# Mutating a minibinder against 2-C-methyl-D-erythritol 2,4-cyclodiphosphate synthase

The target is this enzyme from Alphaproteobacteria: MDIRIGNGFDVHAFEEGNSVILGGVKIPHTFKLCGHSDADVVLHAITDAILGALAEGDIGTHFPPDDIKWKDASSDFFLKYAVKLAKNKNFQISNIDCTIICEKPKIKPYAQSIKTNIQNMMGLQDDRVSIKATTTETLGFTGREEGIAALATTILVTG

The starting binder, and first parent, is: QLTKEEFAERIADSLEAANNEIMEVLEESDDDDDEEEVKEVIQAVLENAEDDVQDIIEEYESQ

Modelled complex:
């Protein structure tokens, strides 16, 4: 049996807008996240965790940020690519644990929707995805409400 | 030789240490123009934790 761990971390700053997209769920807010495509920091962190566990680099390795072909690609495309790559290498994704680091908007009311959306994108069962939220207690750029960060961990197993 | 309990405990300790370091980096972050610098520091923390965890996995699987 081959067991691999992967971790992903992503952060996006706020810019003018009226909603954020986290785990494919649109959440009303007084800002949006700055970045390519939908700037879904949750899906990017999970994608990087999967690619890291496979020793396949990160999103930028597969989808260079300066390549105009990917400029407006949705983040679920990147996630589905990483899931397919894992399956092609005979890995099963055992579980995902994701922490959203965010002062505002409050994540708890949306956590179940985020979890369900990720489960559907990845084809994972109910007890295989965990979505948690925390703040940095008003400290640092997340605490100053300047952006949102996400940290994801995954376990892949062969077999 | 690692027991199953020691294996699980060492994995958890490595990940807890990495998480504590990541939260400290985020809490101490200055100016919003440092976003990419913060990402690089956190990626290095994650890479070190992954190396530690991989070493523990290899030790456990090789016994």
């Amino acid at each position: 049996m081959d067991i691999r761990i992967g971790n992903g971390f992503d952060v996006h700053a706020f810019e003018e807008g009226n909603s954020v997209i986290l785990g494919g769920v649109k959440i009303p807010h007084t800002f949006k996240l700055c970045g390519h495509s939908d700037a879904d920091v949750v899906l990017h962190a999970i994608t990087d965790a999967i690619l890291g566990a496979l020793a396949e680099g990160d999103i930028g390795t597969h989808f260079p940020p300066d390549d105009i072909k990917w400029k407006d690609a949705s983040s679920d495309f990147f996630l589905k690519y990483a899931v397919k790559l894992a399956k092609n290498k005979n890995f099963q994704i055992s579980n995902i644990d994701c922490t959203i680091i965010c002062e505002k908007p409050k994540i708890k009311p949306y956590a179940q929707s985020i979890k369900t959306n990720i489960q559907n994108m990845m084809g994972l069962q109910d007890d295989r995805v965990s979505i948690k939220a925390t703040t940095t207690e008003t400290l640092g750029f997340t605490g100053r409400e300047e952006g949102i960060a996400a940290l994801a961990t995954t376990i892949l197993v062969t077999g | 030789q690692l027991t199953k309990e020691e294996f699980a405990e060492r994995i958890a300790d490595s990940l807890e240490a990495a998480n504590n370091e990541i939260m400290e980096v985020l809490e101490e972050s200055d100016d919003d123009d440092d976003e990419e610098e913060v990402k690089e520091v956190i990626q290095a923390v994650l890479e070190n934790a992954e190396d530690d965890v991989q070493d523990i996995i290899e030790e456990y699987e090789s016994q």

Every structure and outcome here reflects a model's prediction of the interface, not a laboratory measurement.

## Ser29Tyr

Binder Ser29, in the loop between the helices, hydrogen-bonds with the target's Phe141 backbone and Arg144. How does tyrosine fare there?

The mutation is predicted to be deleterious, so the parent stays. The binder cannot be placed reliably, perhaps because the ring is too bulky for serine's close approach.

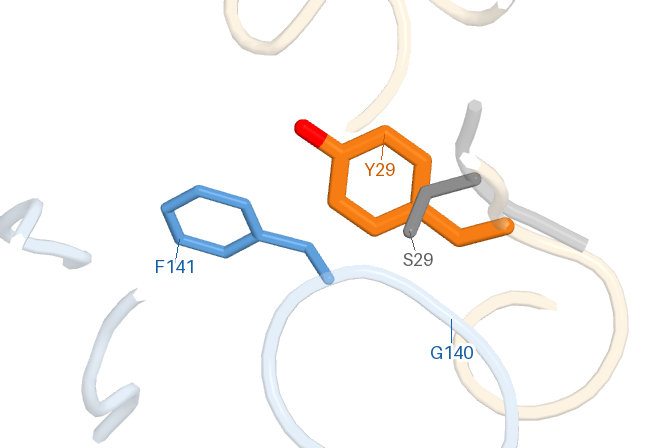
Ser29Tyr near target Gly140 and Phe141, with the old side chain gray, the new one orange and target residues blue. Throughout, dashed lines are the polar contacts of just the one model drawn; the text follows the consensus of the predictions, so the two can differ.

## Leu26Asn and Glu35Gln

Binder Leu26 rests against target Phe9, Ile101 and Phe141, while Glu35 touches target Val11 and hydrogen-bonds to Ala13's backbone. What do two amides do?

They are predicted to be deleterious and are dropped. The binding mode becomes uncertain. Polar asparagine may suit this greasy patch poorly, though neither mutation is tested alone.

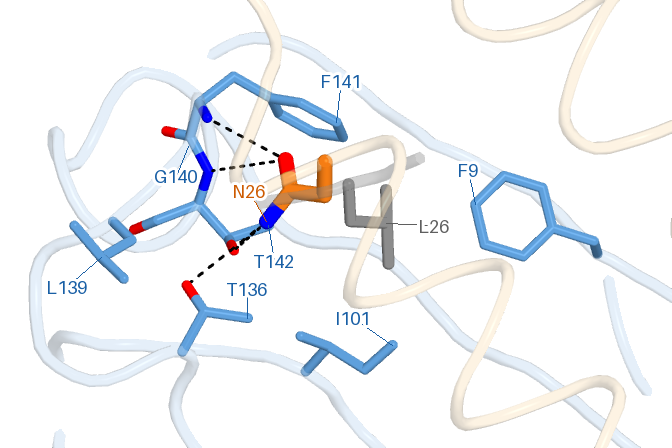
Leu26Asn amid target Phe9, Ile101 and Phe141.

## Asp31Glu

In the binder's loop, Asp31 grazes target Arg144 and Glu146. Does a longer acid matter?

The change is predicted to be neutral and is not kept. Glu31 lies against Arg144, apparently adding little.

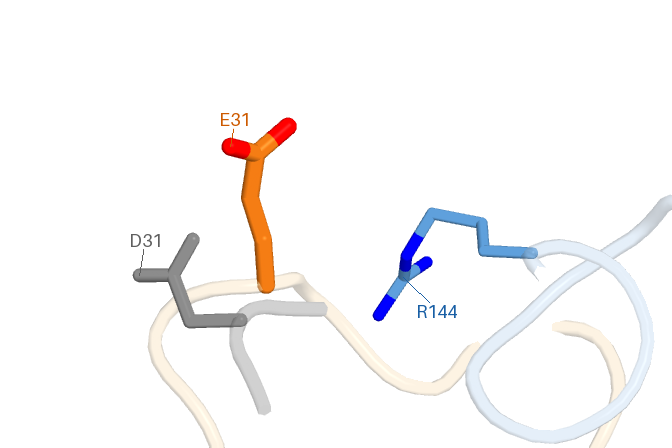
Asp31Glu beside target Arg144.

## Gln54Tyr and Tyr60Phe

On the binder's second helix, Gln54 only brushes target Ile3, and Tyr60 has no lasting contact. What follows from mutating both?

This design is predicted to be beneficial and becomes the parent. Tyr54 covers target Arg4 and Ile5 and hydrogen-bonds to Ile5's backbone, while Phe60 stays off the interface. A ring with a hydroxyl plausibly suits this strand, but its effect is not isolated.

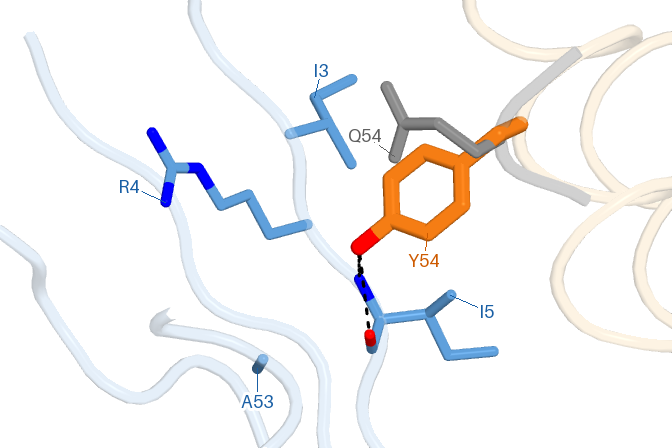
Gln54Tyr with target Ile3, Arg4, Ile5 and Ala53.

## Asp31Asn and Lys39Arg

In this parent, binder Asp31 forms a salt bridge with target Arg144, near the like-charged Glu146. Binder Lys39 pairs with target Asp10 and leans on Phe9 and Val11. How do asparagine and arginine compare?

The pair is predicted to be neutral, leaving the parent in place. Asn31 sheds both attraction and repulsion, which may cancel. Arg39 loses the packing but preserves the salt bridge.

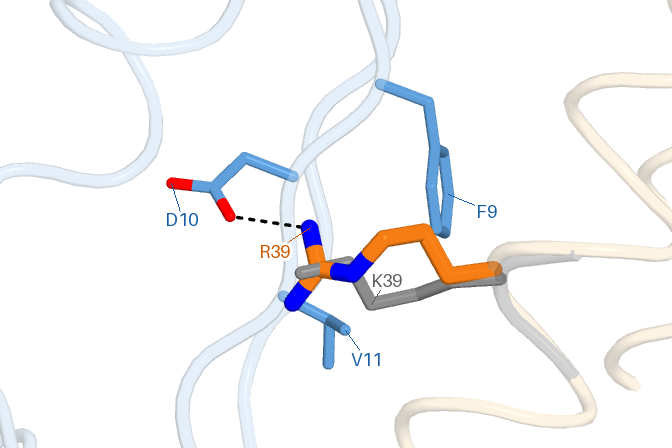
Lys39Arg with target Phe9, Asp10 and Val11.

## Leu26Ile and Glu50Asp

Binder Leu26 meets target Phe9, Ile101 and Phe141, and Glu50 hydrogen-bonds to target Asn7, including its backbone. What comes of an isomer and a shorter acid?

Together they are predicted to be neutral, and neither is retained. Ile26 trades Ile101 for target Thr142, and Asp50 still bonds to Asn7's side chain. Similar chemistry seems to suffice.

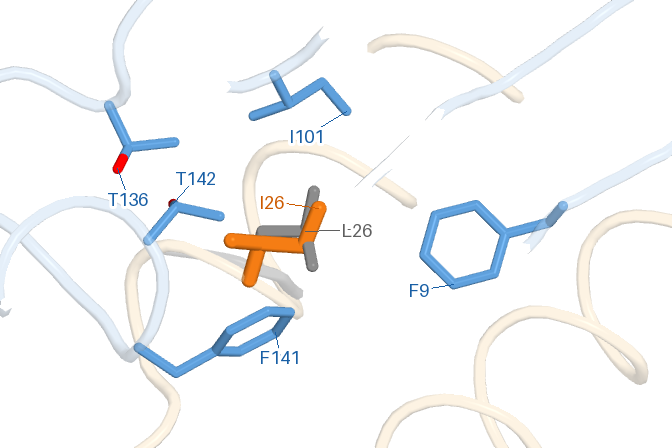
Leu26Ile among target Phe9, Ile101, Phe141 and Thr142.

## Leu26Gln and Glu27Tyr

Beside Leu26 and its hydrophobic patch, binder Glu27 touches target Thr136 and Leu139 and bonds backbone to backbone with Gly140. What if both change?

The design is predicted to be strongly deleterious and is discarded. No dependable complex emerges. A polar residue at 26 is again a suspect, though Tyr27 may contribute.

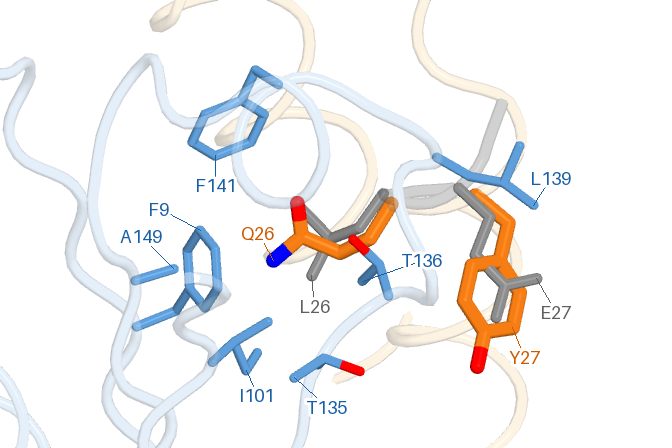
Leu26Gln and Glu27Tyr near target Phe9, Ile101, Thr136, Leu139 and Phe141.

## Asp31Glu and Glu61Leu

Binder Asp31 pairs with target Arg144, and Glu61, near the binder's C-terminus, sits close to the like-charged target Asp2. What is the effect of this combination?

It is predicted to be beneficial, giving a new parent. Glu31 loses the salt bridge and remains near target Glu146, while Leu61 packs against target Ile3. Since Asp31Glu alone was neutral earlier, replacing repulsion with hydrophobic contact at 61 is the likelier cause.

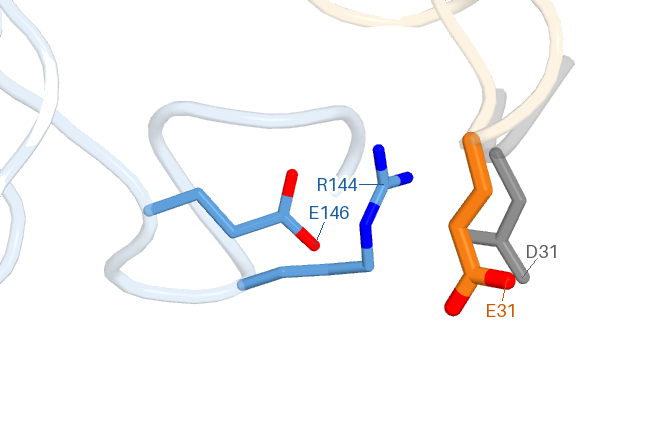
Asp31Glu between target Arg144 and Glu146.

## Glu31Arg and Glu50Asp

Binder Glu31 lies near target Glu146, and Glu50 touches and hydrogen-bonds to target Asn7. How does a charge reversal plus a shortened acid turn out?

The result is predicted to be deleterious, so the parent stands. Arg31 gains a salt bridge to Glu146 but presses against the positive target Arg144. Asp50 keeps its bond and loses its packing. Having been tolerated before, it seems the less likely culprit.

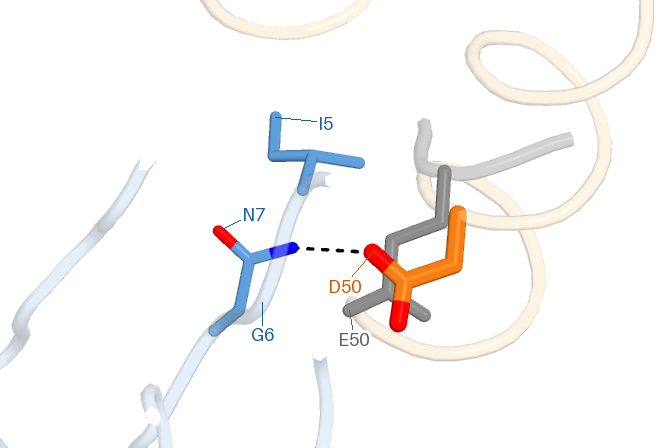
Glu50Asp beside target Ile5, Gly6 and Asn7.

## Lys39Tyr and Tyr54Asp

Binder Lys39 reaches target Phe9, Asp10 and Val11, while Tyr54 lies over target Arg4 and Ile5. What happens with a ring added at one site and removed at the other?

The exchange is predicted to be deleterious and is set aside. Tyr39 touches Phe9 but cannot form the salt bridge, and Asp54 scarcely reaches Ile5. Either loss could be responsible.

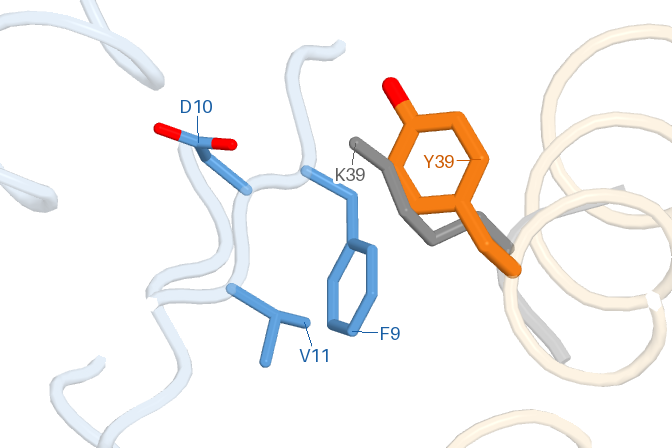
Lys39Tyr with target Phe9, Asp10 and Val11.

## Leu15Lys and Leu46Ala

Leu15, on the binder's first helix, contacts target Ile5, and Leu46, on its second, contacts target Asn7 and Leu151. What do lysine and alanine make of these sites?

They are predicted to be severely deleterious and go no further. The binder has no well-defined placement. Adding charge and removing bulk probably disrupt hydrophobic packing against the target's strands.

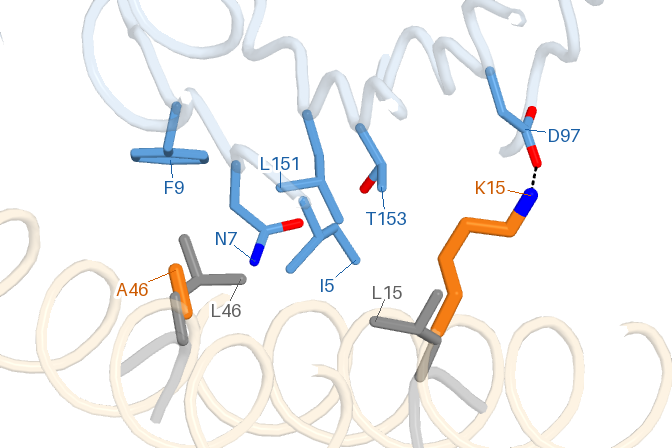
Leu15Lys and Leu46Ala facing target Ile5, Asn7 and Leu151.

## Glu27Arg and Asp30Gly

Binder Glu27 contacts target Thr136, Leu139 and Gly140, while Asp30 now only skims target Arg144. What does replacing both acids do?

The pair is predicted to be beneficial and is carried forward. Arg27 preserves the old contacts, and Gly30's backbone hydrogen-bonds to Arg144. Glycine may let the loop settle, and arginine may suit nearby target Glu137, but their shares are unknown.

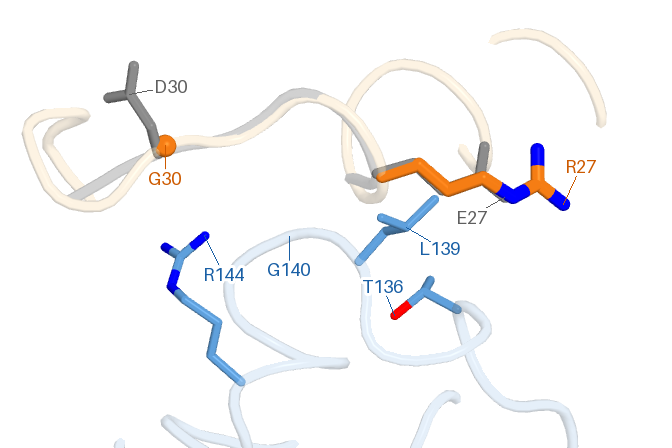
Glu27Arg and Asp30Gly with target Thr136, Leu139, Gly140 and Arg144.

## Gly30Val and Leu46Glu

Binder Gly30 bonds to target Arg144, and Leu46 rests on target Asn7 and Leu151. How are valine and glutamate received?

This design is predicted to be strongly deleterious, and the parent remains. Val30 keeps the backbone bond, but Glu46 loses Leu151, and binder Glu35 ends up near the like-charged target Asp10. Burying an acid at 46 is a plausible cause, although valine might also strain the loop.

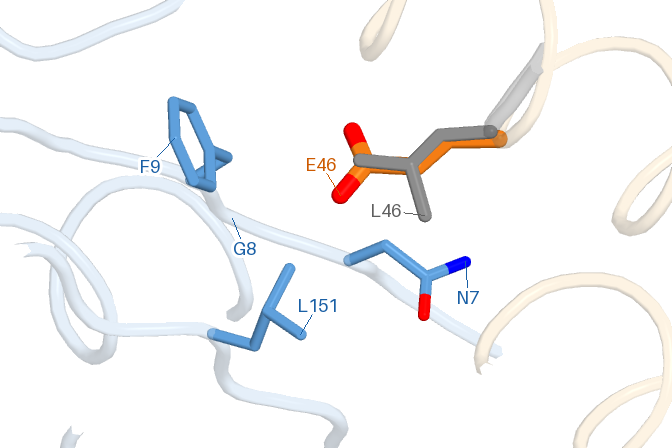
Leu46Glu near target Asn7, Phe9 and Leu151.

## Ile42Ala

Binder Ile42, on the second helix, touches target Phe9. Does its size matter?

Trimming it is predicted to be neutral and is not adopted. Ala42 still meets Phe9, and binder Ile22 now reaches that ring as Lys39 leaves it, suggesting that neighbors compensate.

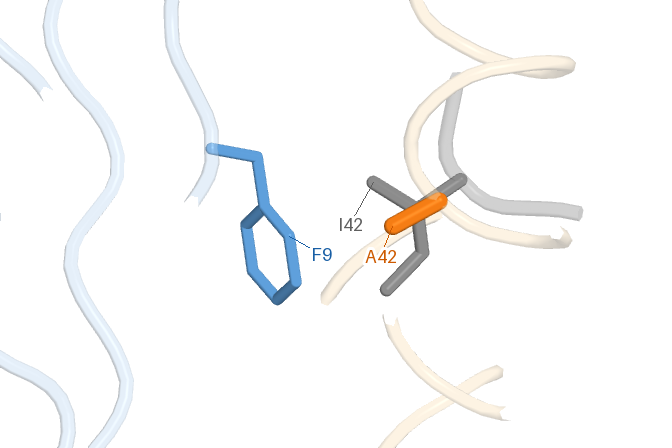
Ile42Ala against target Phe9.

## Glu31Gln and Leu61Glu

Binder Glu31 lies against target Arg144 near Glu146, and Leu61 contacts target Ile3. What if the acid moves from 31 to 61?

That is predicted to be deleterious, so both mutations are dropped. Gln31 still touches Arg144, but Glu61 hardly meets the target's N-terminus, and binder Leu26 loses target Phe9. This fits a preference for a hydrophobic residue at 61.

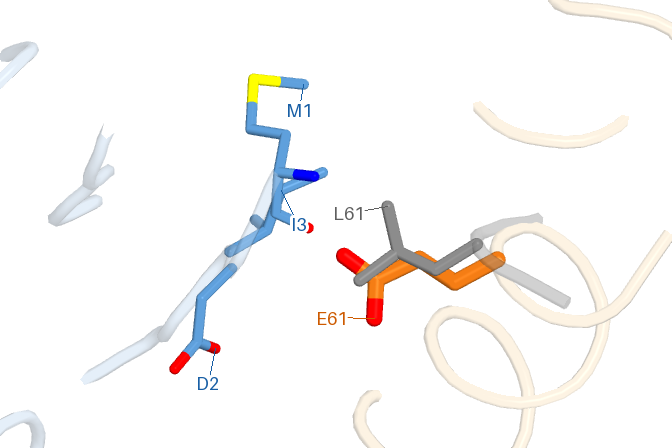
Leu61Glu near target Met1, Asp2 and Ile3.

## Glu35Gln and Leu61Ile

Binder Glu35 touches target Val11, and Leu61 touches target Ile3. How do their close relatives perform?

They are predicted to be neutral, and the parent is unchanged. Gln35 shifts to target Phe141, while Ile61 holds on to Ile3. Tolerance of Gln35 here points toward Asn26 as the trouble in their earlier pairing.

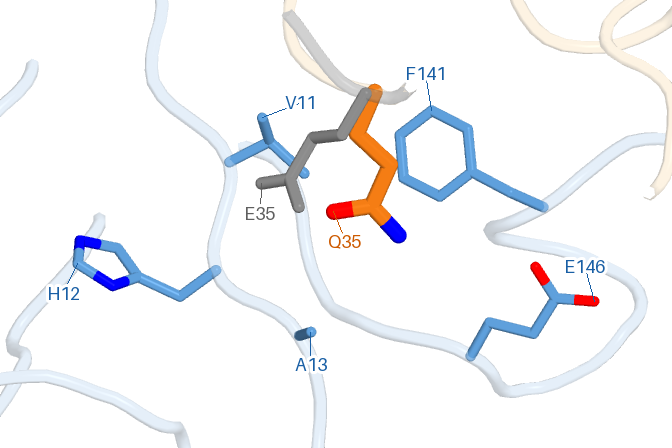
Glu35Gln near target Val11, Ala13 and Phe141.

## Asn19Lys

Asn19, on the binder's first helix, makes only glancing contact with target Leu151. What does lysine do there?

The mutation is predicted to be beneficial and joins the parent. Lys19 packs against target Thr99 and Leu151 and hydrogen-bonds to Thr99. Its reach apparently outweighs the nearby positive charge of target Lys132. Binder Arg27 also pairs with target Glu137, and Leu61 reaches target Met1.

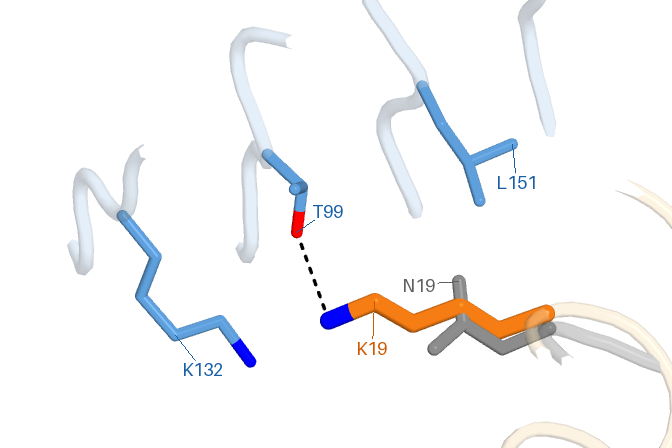
Asn19Lys with target Thr99, Lys132 and Leu151.

## Ser29Tyr and Gly30Arg

Binder Ser29 hydrogen-bonds to target Phe141 and Arg144, and Gly30 also bonds to Arg144. What do larger side chains do here?

They are predicted to be strongly deleterious and are discarded. The loop's hydrogen bonds vanish, as does the salt bridge from binder Lys39 to target Asp10. Tyr29 was unfavorable alone, and Arg30 may add repulsion from Arg144.

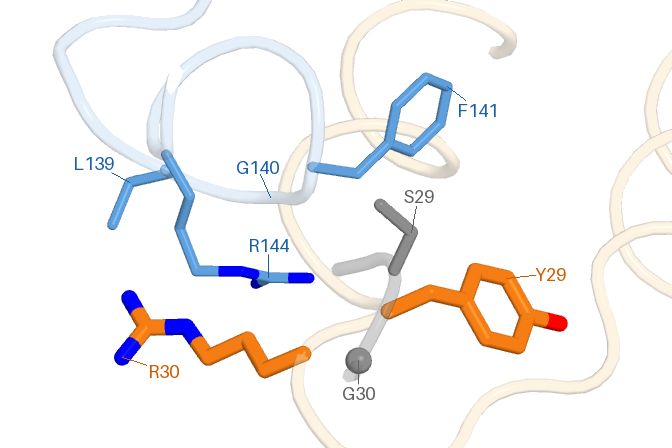
Ser29Tyr and Gly30Arg near target Leu139, Gly140, Phe141 and Arg144.

## The final design

The best design carries Asn19Lys, Glu27Arg, Asp30Gly, Asp31Glu, Gln54Tyr, Tyr60Phe and Glu61Leu. It is predicted to be far better than the start, with a confidently modelled interface.

Its sequence is: QLTKEEFAERIADSLEAAKNEIMEVLRESGEDDDEEEVKEVIQAVLENAEDDVYDIIEEFLSQ

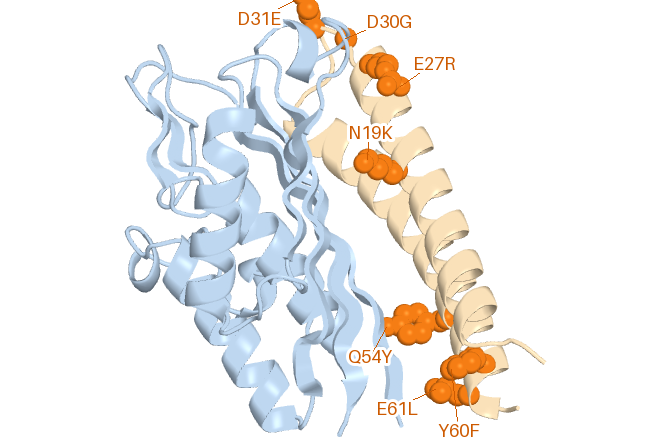
The final complex, with the target pale blue, the binder pale orange and the mutated side chains as orange spheres.

## What this target wants

The predictions favor hydrophobic binder residues at 15, 26 and 46, covering target Ile5, Phe9, Ile101 and Leu151, while position 42 can be smaller. Toward the target's N-terminus, they favor tyrosine at 54 and leucine or isoleucine at 61.

The preferred polar contacts come from binder Lys19 to target Thr99, Arg27 to target Glu137, a basic residue at 39 to target Asp10, and an acid at 50 to target Asn7. A compact Ser29 and Gly30 let the binder's loop hydrogen-bond with target Phe141 and Arg144.

The predictions argue against bulk at binder positions 29 and 30, arginine at 31, acids at 54 or 61, and polar residues at 15, 26 or 46. Most of these preferences come from paired mutations, so individual contributions remain inferences.